# Side-chain requirements of a minibinder against Nitratidesulfovibrio PilZ

A phenylalanine in a loop near the N-terminus marks the binding site on this target, the type IV pilus assembly protein PilZ from Nitratidesulfovibrio. Arginines lie nearby, and an alanine-rich stretch of C-terminal helix forms another part of the site. The binder is a helical minibinder of 83 residues.

Target sequence: MERRRHARIFLKAYGLNQSCRLHMDGRDRIAQLIDISPGGSRMLLADGNAMPAQGVRGTLLRGENFQLAYLKDVAYTVAWVSGSEFGASFDVDLDASVSGLQADLADLAG

Starting binder sequence: SKEEEELVKKAKEALKRYAEAANGGEPKEVKRQAKEDLRKLVFKYAKKLSKKNRRIFFLLANIAEPIAEGDKADVKELEKYLN

This is the structural model for those sequences.
Amino acid sequence: MERRRHARIFLKAYGLNQSCRLHMDGRDRIAQLIDISPGGSRMLLADGNAMPAQGVRGTLLRGENFQLAYLKDVAYTVAWVSGSEFGASFDVDLDASVSGLQADLADLAG
Amino acid sequence: SKEEEELVKKAKEALKRYAEAANGGEPKEVKRQAKEDLRKLVFKYAKKLSKKNRRIFFLLANIAEPIAEGDKADVKELEKYLN
């Protein structure tokens, strides 16, 4: 589900490794961060384990191969589940504008 | 630099061709090739660009991702970047 304003940012477009670490359902999991905005993210879980239910809370702990201060320990709620993907709605928006997030990712990529 | 401005122009033209192919109902292979042309430009030249133009290149590549997932290209939004 797209957020209002459709300011989705794709790590793949920057050539960045999408892997991130989540804590959810009492365990750490590795996910692919498909897109992100200040308000949420679309995550892919391809580890063969069960998908979360809508409404489950979790924490985006960190990117595995990229670091941004405002993407560390981010609390989220699962807003939707579709196949192996789920939408994380950040409980508090990231401390970054869309343009700031885009600029920071471009700087990491270069 | 003049070389960097020309590369940015080529990337914008590649994005325009991709958006037109997607909105015009072109075959999947034509759309795929147009996206690959844009991605090749971005990743081949981004490291050689100034910080400003590198950010523009990645912005263009990012705009292309939802089109590849079947979203319609927003022509008005694209005009900001395509001149």

All structures and changes in binding described here are computed, not measured. Each variant is built on and compared with the baseline, the best design up to that point. Edits always refer to the binder.

In the starting model, binder helix 3 supplies most contacts. Its R55 and F58 rest against the target's C-terminal helix, while N62 hydrogen-bonds to the backbone of target R8 and F10. Binder E65 and P66 pack on target F10, and binder E69 and D71 form salt bridges with target R42 and R8, respectively.

## Helix 3 across the site

The first variant carries L59I, replacing a helix 3 leucine that only grazes target Q102. Its predicted association with the target is on par with the baseline, and the edit is not kept. Isoleucine makes the same marginal contact, suggesting that branching matters little here. Elsewhere, binder R39 gains a hydrogen bond to the backbone of target K12 and binder F43 reaches target Y14, without evident benefit.

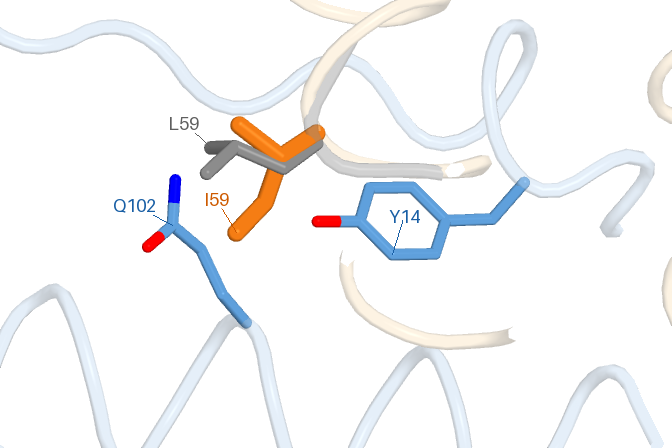
L59I is shown with target Y14 and Q102, with the old side chain gray, the new one orange and target residues blue, as in all close-ups. Throughout, dashed lines are the polar contacts of just the one model drawn; a bond that most other predictions lack is treated as absent in the text.

K51R+E65D alters two helix 3 residues: K51 brushes target D107, and E65 packs on target F10. Modelled binding comes out far weaker than for the baseline. The variant has no reliable placement on the target. Both edits preserve charge, so side-chain length or shape may matter, but their effects cannot be separated here.

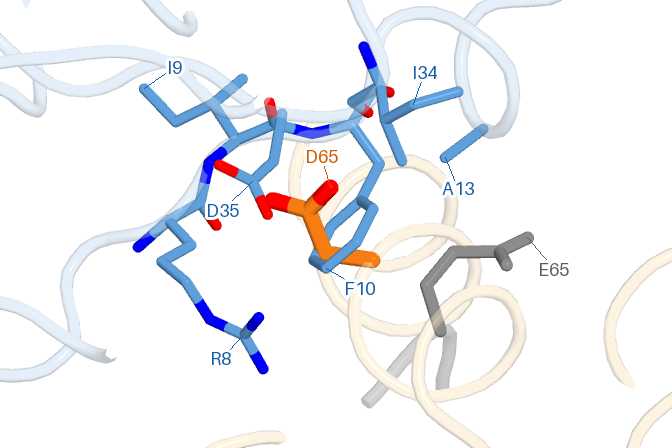
E65D, laid onto the earlier design's pose, is shown with target R8, I9, F10, A13, I34 and D35.

F58R replaces the helix 3 phenylalanine that lies against target Y14, A106 and A109. The computed effect on binding is strongly detrimental, and no dependable complex emerges. A tyrosine ring and alanine methyl groups make a largely nonpolar surface, which probably suits a phenyl ring better than a flexible, charged side chain.

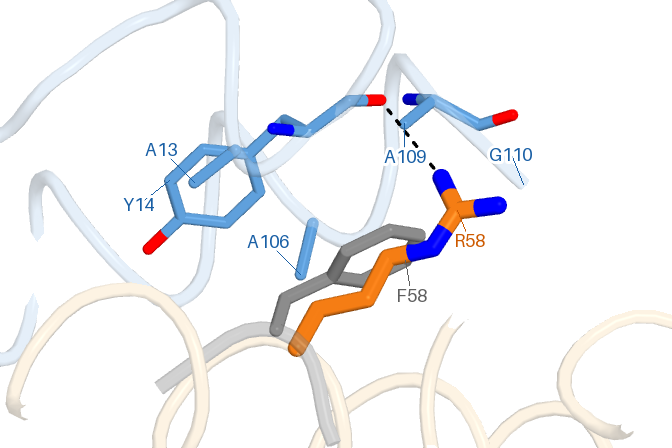
F58R is shown with target A13, Y14, A106, A109 and G110.

## Helix 2 and the margins of the interface

F43V shrinks a helix 2 residue that packs on target G15. Predicted binding is essentially unaltered, and the baseline stands. Valine has no persistent target contact, so the ring's contact with G15 appears dispensable in the starting design.

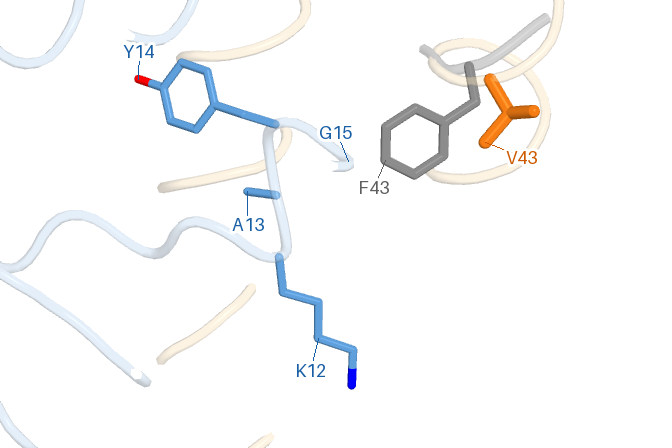
F43V is shown with target K12, A13, Y14 and G15.

R55Q+F58M changes both F58, with its nonpolar contacts, and R55, which packs on target A103 and A106 and forms a salt bridge with target D107. The variant is predicted to bind less well than the baseline, and its position on the target is uncertain. Glutamine lacks the charge and methionine lacks the flat ring; either loss could be responsible.

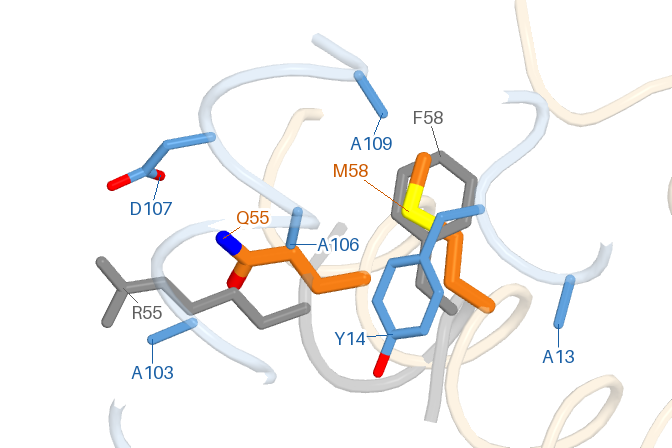
R55Q+F58M is shown with target A13, Y14, A103, A106, D107 and A109.

K48L replaces a helix 2 lysine that has no lasting contact with the target. Once it is in the sequence, expected affinity is much lower. No reliable pose is found, and the contacts do not explain the loss.

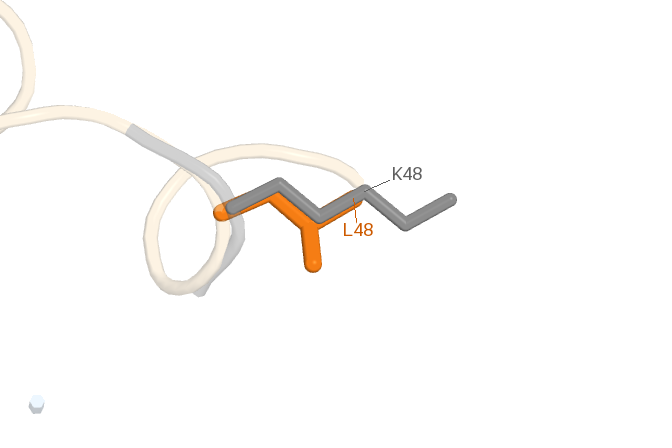
K48L is laid onto the earlier design's pose, with no target residue close enough to draw.

K28E+L78M edits helix 2 and helix 4, at positions where neither original residue steadily touches the target. Predicted association is favored over the baseline, and this variant becomes the new baseline. Neither new residue makes a steady target contact at this stage. An indirect effect on charge balance or helix packing is possible, but neither edit can be credited alone.

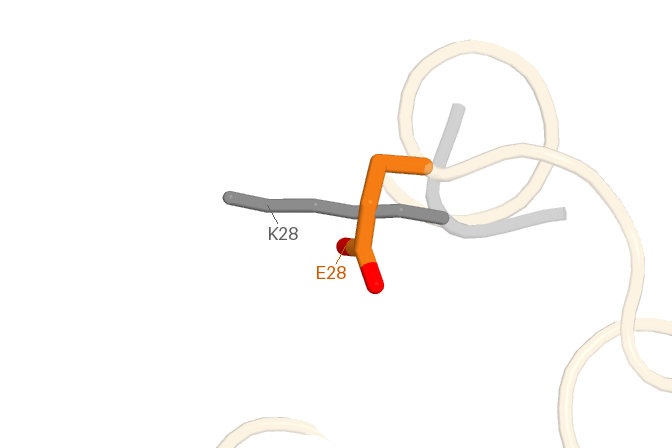
K28E is shown, with no target residue close enough to draw.

F43W enlarges a residue that, in the current baseline, packs on target A13, Y14 and G15. Computed binding comes out far weaker, with no well-defined complex. Since valine was tolerated earlier, the likelier problem is the bulk of the indole rather than the loss of phenylalanine.

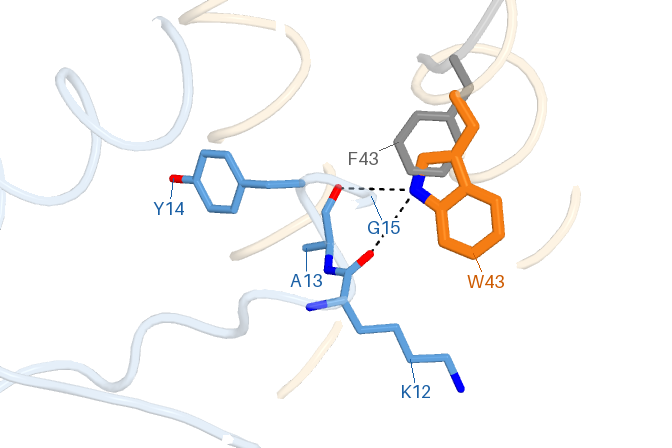
F43W is shown with target K12, A13, Y14 and G15.

L60M changes a helix 3 leucine with no steady target contact. The predicted effect on binding is detrimental. Methionine does not engage the target either, so the contacts offer no explanation.

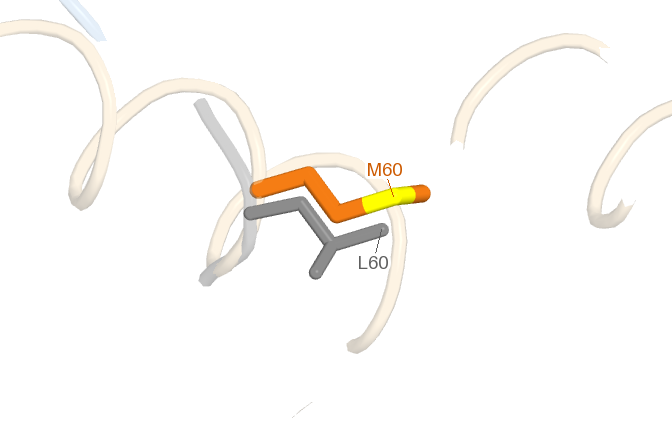
L60M is shown, with no target residue close enough to draw.

F43A+R54K removes the ring that lies on target A13, Y14 and G15 and replaces a helix 3 arginine that lightly touches target A106, D107 and G110. Modelled binding is sharply reduced, and the binder has no dependable placement. Alanine may be too small where valine sufficed, or the arginine may matter more than its light contacts suggest.

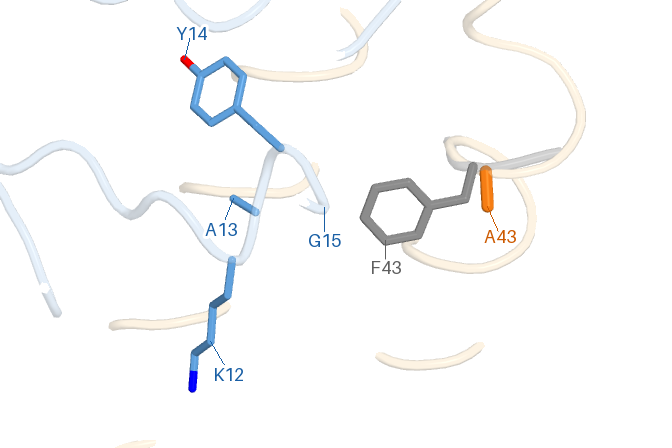
F43A, laid onto the earlier design's pose, is shown with target K12, A13, Y14 and G15.

## The charged and aromatic contacts of helix 3

R55W replaces the arginine that packs on target A103 and A106 and pairs with target D107. Against the baseline, the prediction is much worse, and no reliable pose remains. Arginine offers an aliphatic stem to the alanines and a positive tip to the aspartate. A rigid, neutral indole probably cannot serve both roles.

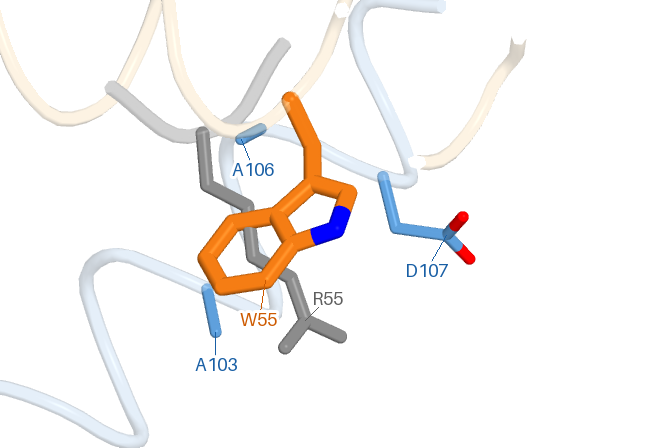
R55W is shown with target A103, A106 and D107.

E69Y replaces a helix 3 glutamate that now forms salt bridges with target R8 and R42. With this edit, expected affinity is lower. Tyrosine packs on target I34 instead, and binder R55 loses its contact with target A106. The new nonpolar contact apparently does not repay the lost charge pairing.

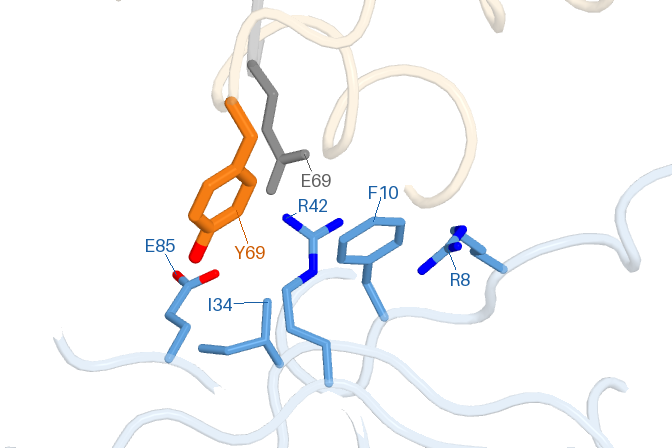
E69Y is shown with target R8, F10, I34, R42 and E85.

F43L+E65D changes F43, which sits on target A13, Y14 and G15, and E65, which now packs on target F10 and K12 and forms a salt bridge with that lysine. Predicted association is strongly disfavored relative to the baseline, and the complex is poorly defined. E65D also appears in the earlier K51R+E65D variant, which makes it a suspect, though neither pair isolates it.

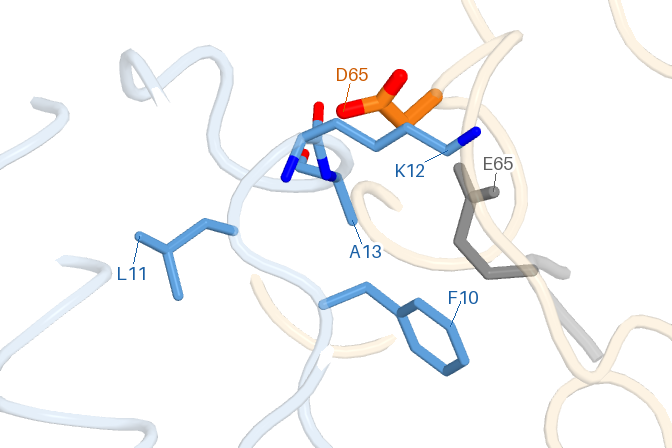
E65D, laid onto the earlier design's pose, is shown with target F10, L11, K12 and A13.

R55L+E65L puts leucine in place of the residues that pair with target D107 and K12. Computed binding comes out weaker. Binder L65 still packs on target F10 and K12, but L55 only skims target Q102 and A106, and binder N62 loses its packing on target Y14. Both salt bridges disappear, a plausible cause that cannot be assigned to one edit.

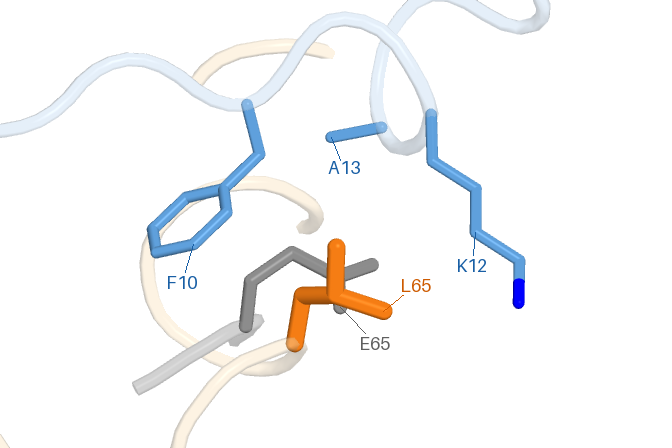
E65L is shown with target F10, K12 and A13.

F58Q+D74L replaces the ring on target Y14, A106 and A109, along with a helix 4 aspartate that has no steady target contact. The modelled effect is strongly detrimental, leaving no trustworthy pose. A polar glutamine on this nonpolar patch could be a poor match, consistent with F58R, although D74L may contribute.

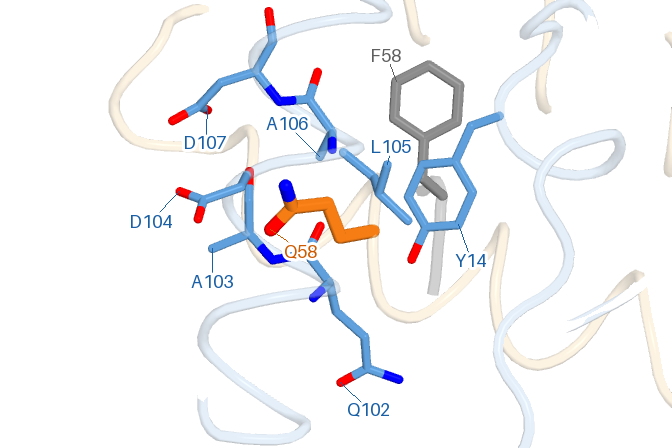
F58Q, laid onto the earlier design's pose, is shown with target Y14, Q102, A103, D104, L105, A106 and D107.

## The surface around target F10 and the target helix

P66L replaces a proline within helix 3 that packs on target F10. Predicted binding is greatly enhanced, and the edit joins the baseline. Leucine packs on target R8 as well as F10. Elsewhere, binder R54 packs on target G110, binder R55 gains a backbone hydrogen bond with target Q102, and binder D74 forms a salt bridge with target R5.

Leucine can cover both the phenyl ring and the arginine's aliphatic stem, and it restores the backbone NH that proline lacks. Better packing and a more regular helix may together account for changes at such distant positions.

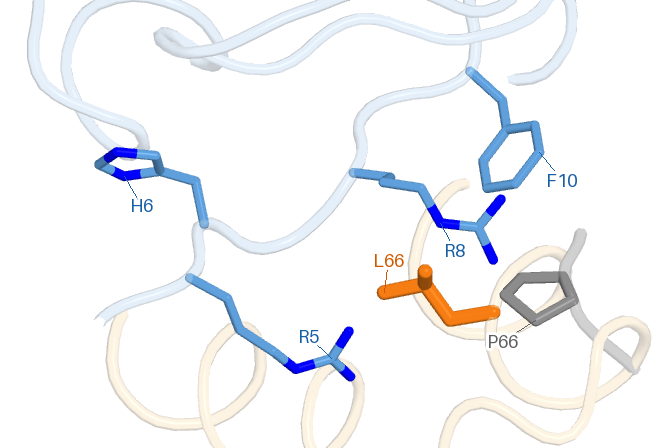
P66L is shown with target R5, H6, R8 and F10.

E65D, now alone, shortens the glutamate that packs on target F10 and K12 and pairs with the lysine. The variant is predicted to bind less well than the baseline. Aspartate keeps the F10 contact but no longer reaches K12. Binder R39 loses its hydrogen bond to the K12 backbone, binder L66 leaves target R8, and binder K35 is no longer close to the like charge of K12. Negative charge seems to need the reach of glutamate here.

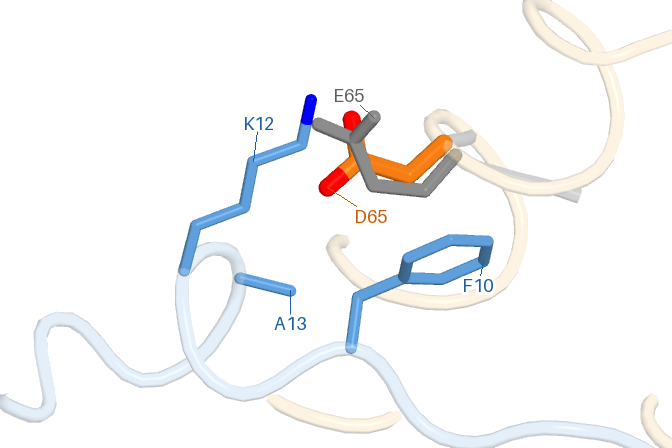
E65D is shown with target F10, K12 and A13.

R55I+L66H changes R55, which contacts target Q102, A103, A106 and D107, and L66, which packs on target R8 and F10. Expected affinity is lower. Binder I55 retains only target A103, while H66 keeps both packing partners and hydrogen-bonds to the backbone of target R8.

Binder K51 and R54 take up salt bridges with target D107, and binder N62 gains packing on target A13 but loses its hydrogen bond to target R8. Binder R54 and L59 also lose their packing on target G110 and Q102. The substitute contacts apparently fall short, though the cost of each edit is unresolved.

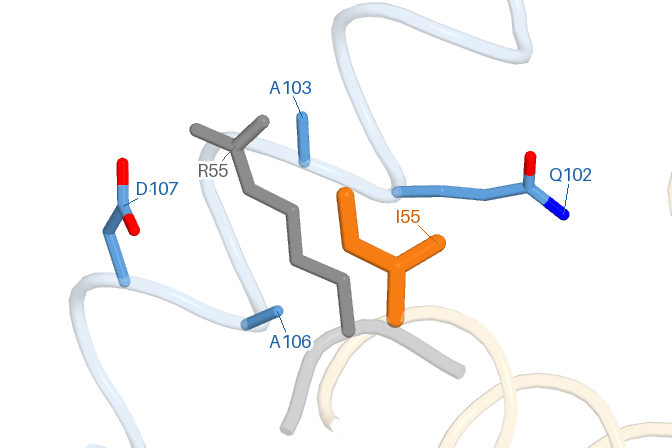
R55I is shown with target Q102, A103, A106 and D107.

E65Y puts an aromatic ring in place of the glutamate that lies on target F10 and pairs with target K12. Predicted association is disfavored relative to the baseline. Tyrosine packs on target F10, K12 and A13 but cannot form the salt bridge. Binder R39 again loses its hydrogen bond, binder K35 again parts from target K12, and binder F43 leaves target A13. Broader packing does not appear to replace a well-placed carboxylate.

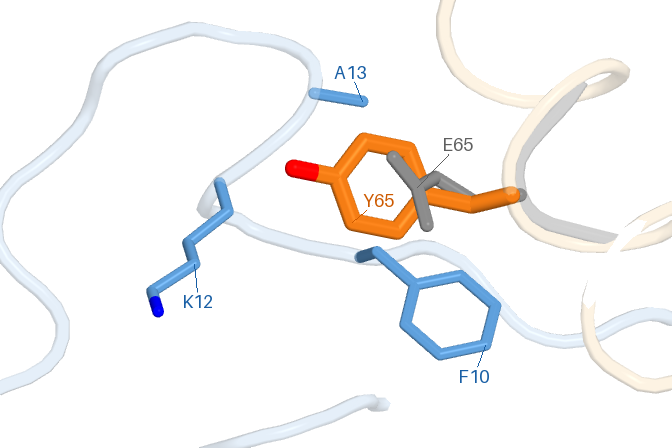
E65Y is shown with target F10, K12 and A13.

## The interface as a whole

The best design carries K28E+L78M+P66L and is predicted to bind far better than the starting design.

Final binder sequence: SKEEEELVKKAKEALKRYAEAANGGEPEEVKRQAKEDLRKLVFKYAKKLSKKNRRIFFLLANIAELIAEGDKADVKEMEKYLN

Its interface is modelled with confidence and includes helix 4. Binder D74 pairs with target R5 and R8, binder E77 packs on target A7, binder M78 on target A7 and V98, and binder Y81 on target V98 and S99.

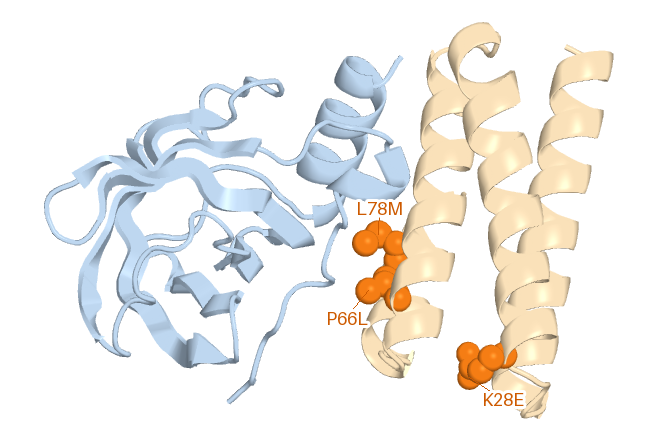
The final complex is shown with the target pale blue, the binder pale orange and side chains that differ from the start as orange spheres.

The predictions favor a helix that spans the target's N-terminal loop and C-terminal helix. On the binder, they favor phenylalanine at 58 against target Y14, A106 and A109, and leucine over proline at 66 against target R8 and F10. They also favor long charged side chains: arginine at 55 for target D107, glutamate at 65 for target K12, and glutamate at 69 for the target's arginines. Binder N62 bonds to the loop backbone and D71 pairs with target R8, although neither is tested by an edit.

In the starting design, binder position 59 tolerates isoleucine and position 43 tolerates valine. The predictions disfavor tryptophan at 43, arginine at 58, a shorter acid at 65, and aromatic replacements for the charged residues at 55, 65 and 69. They also favor keeping binder K48 and L60, even though neither makes steady contact with the target.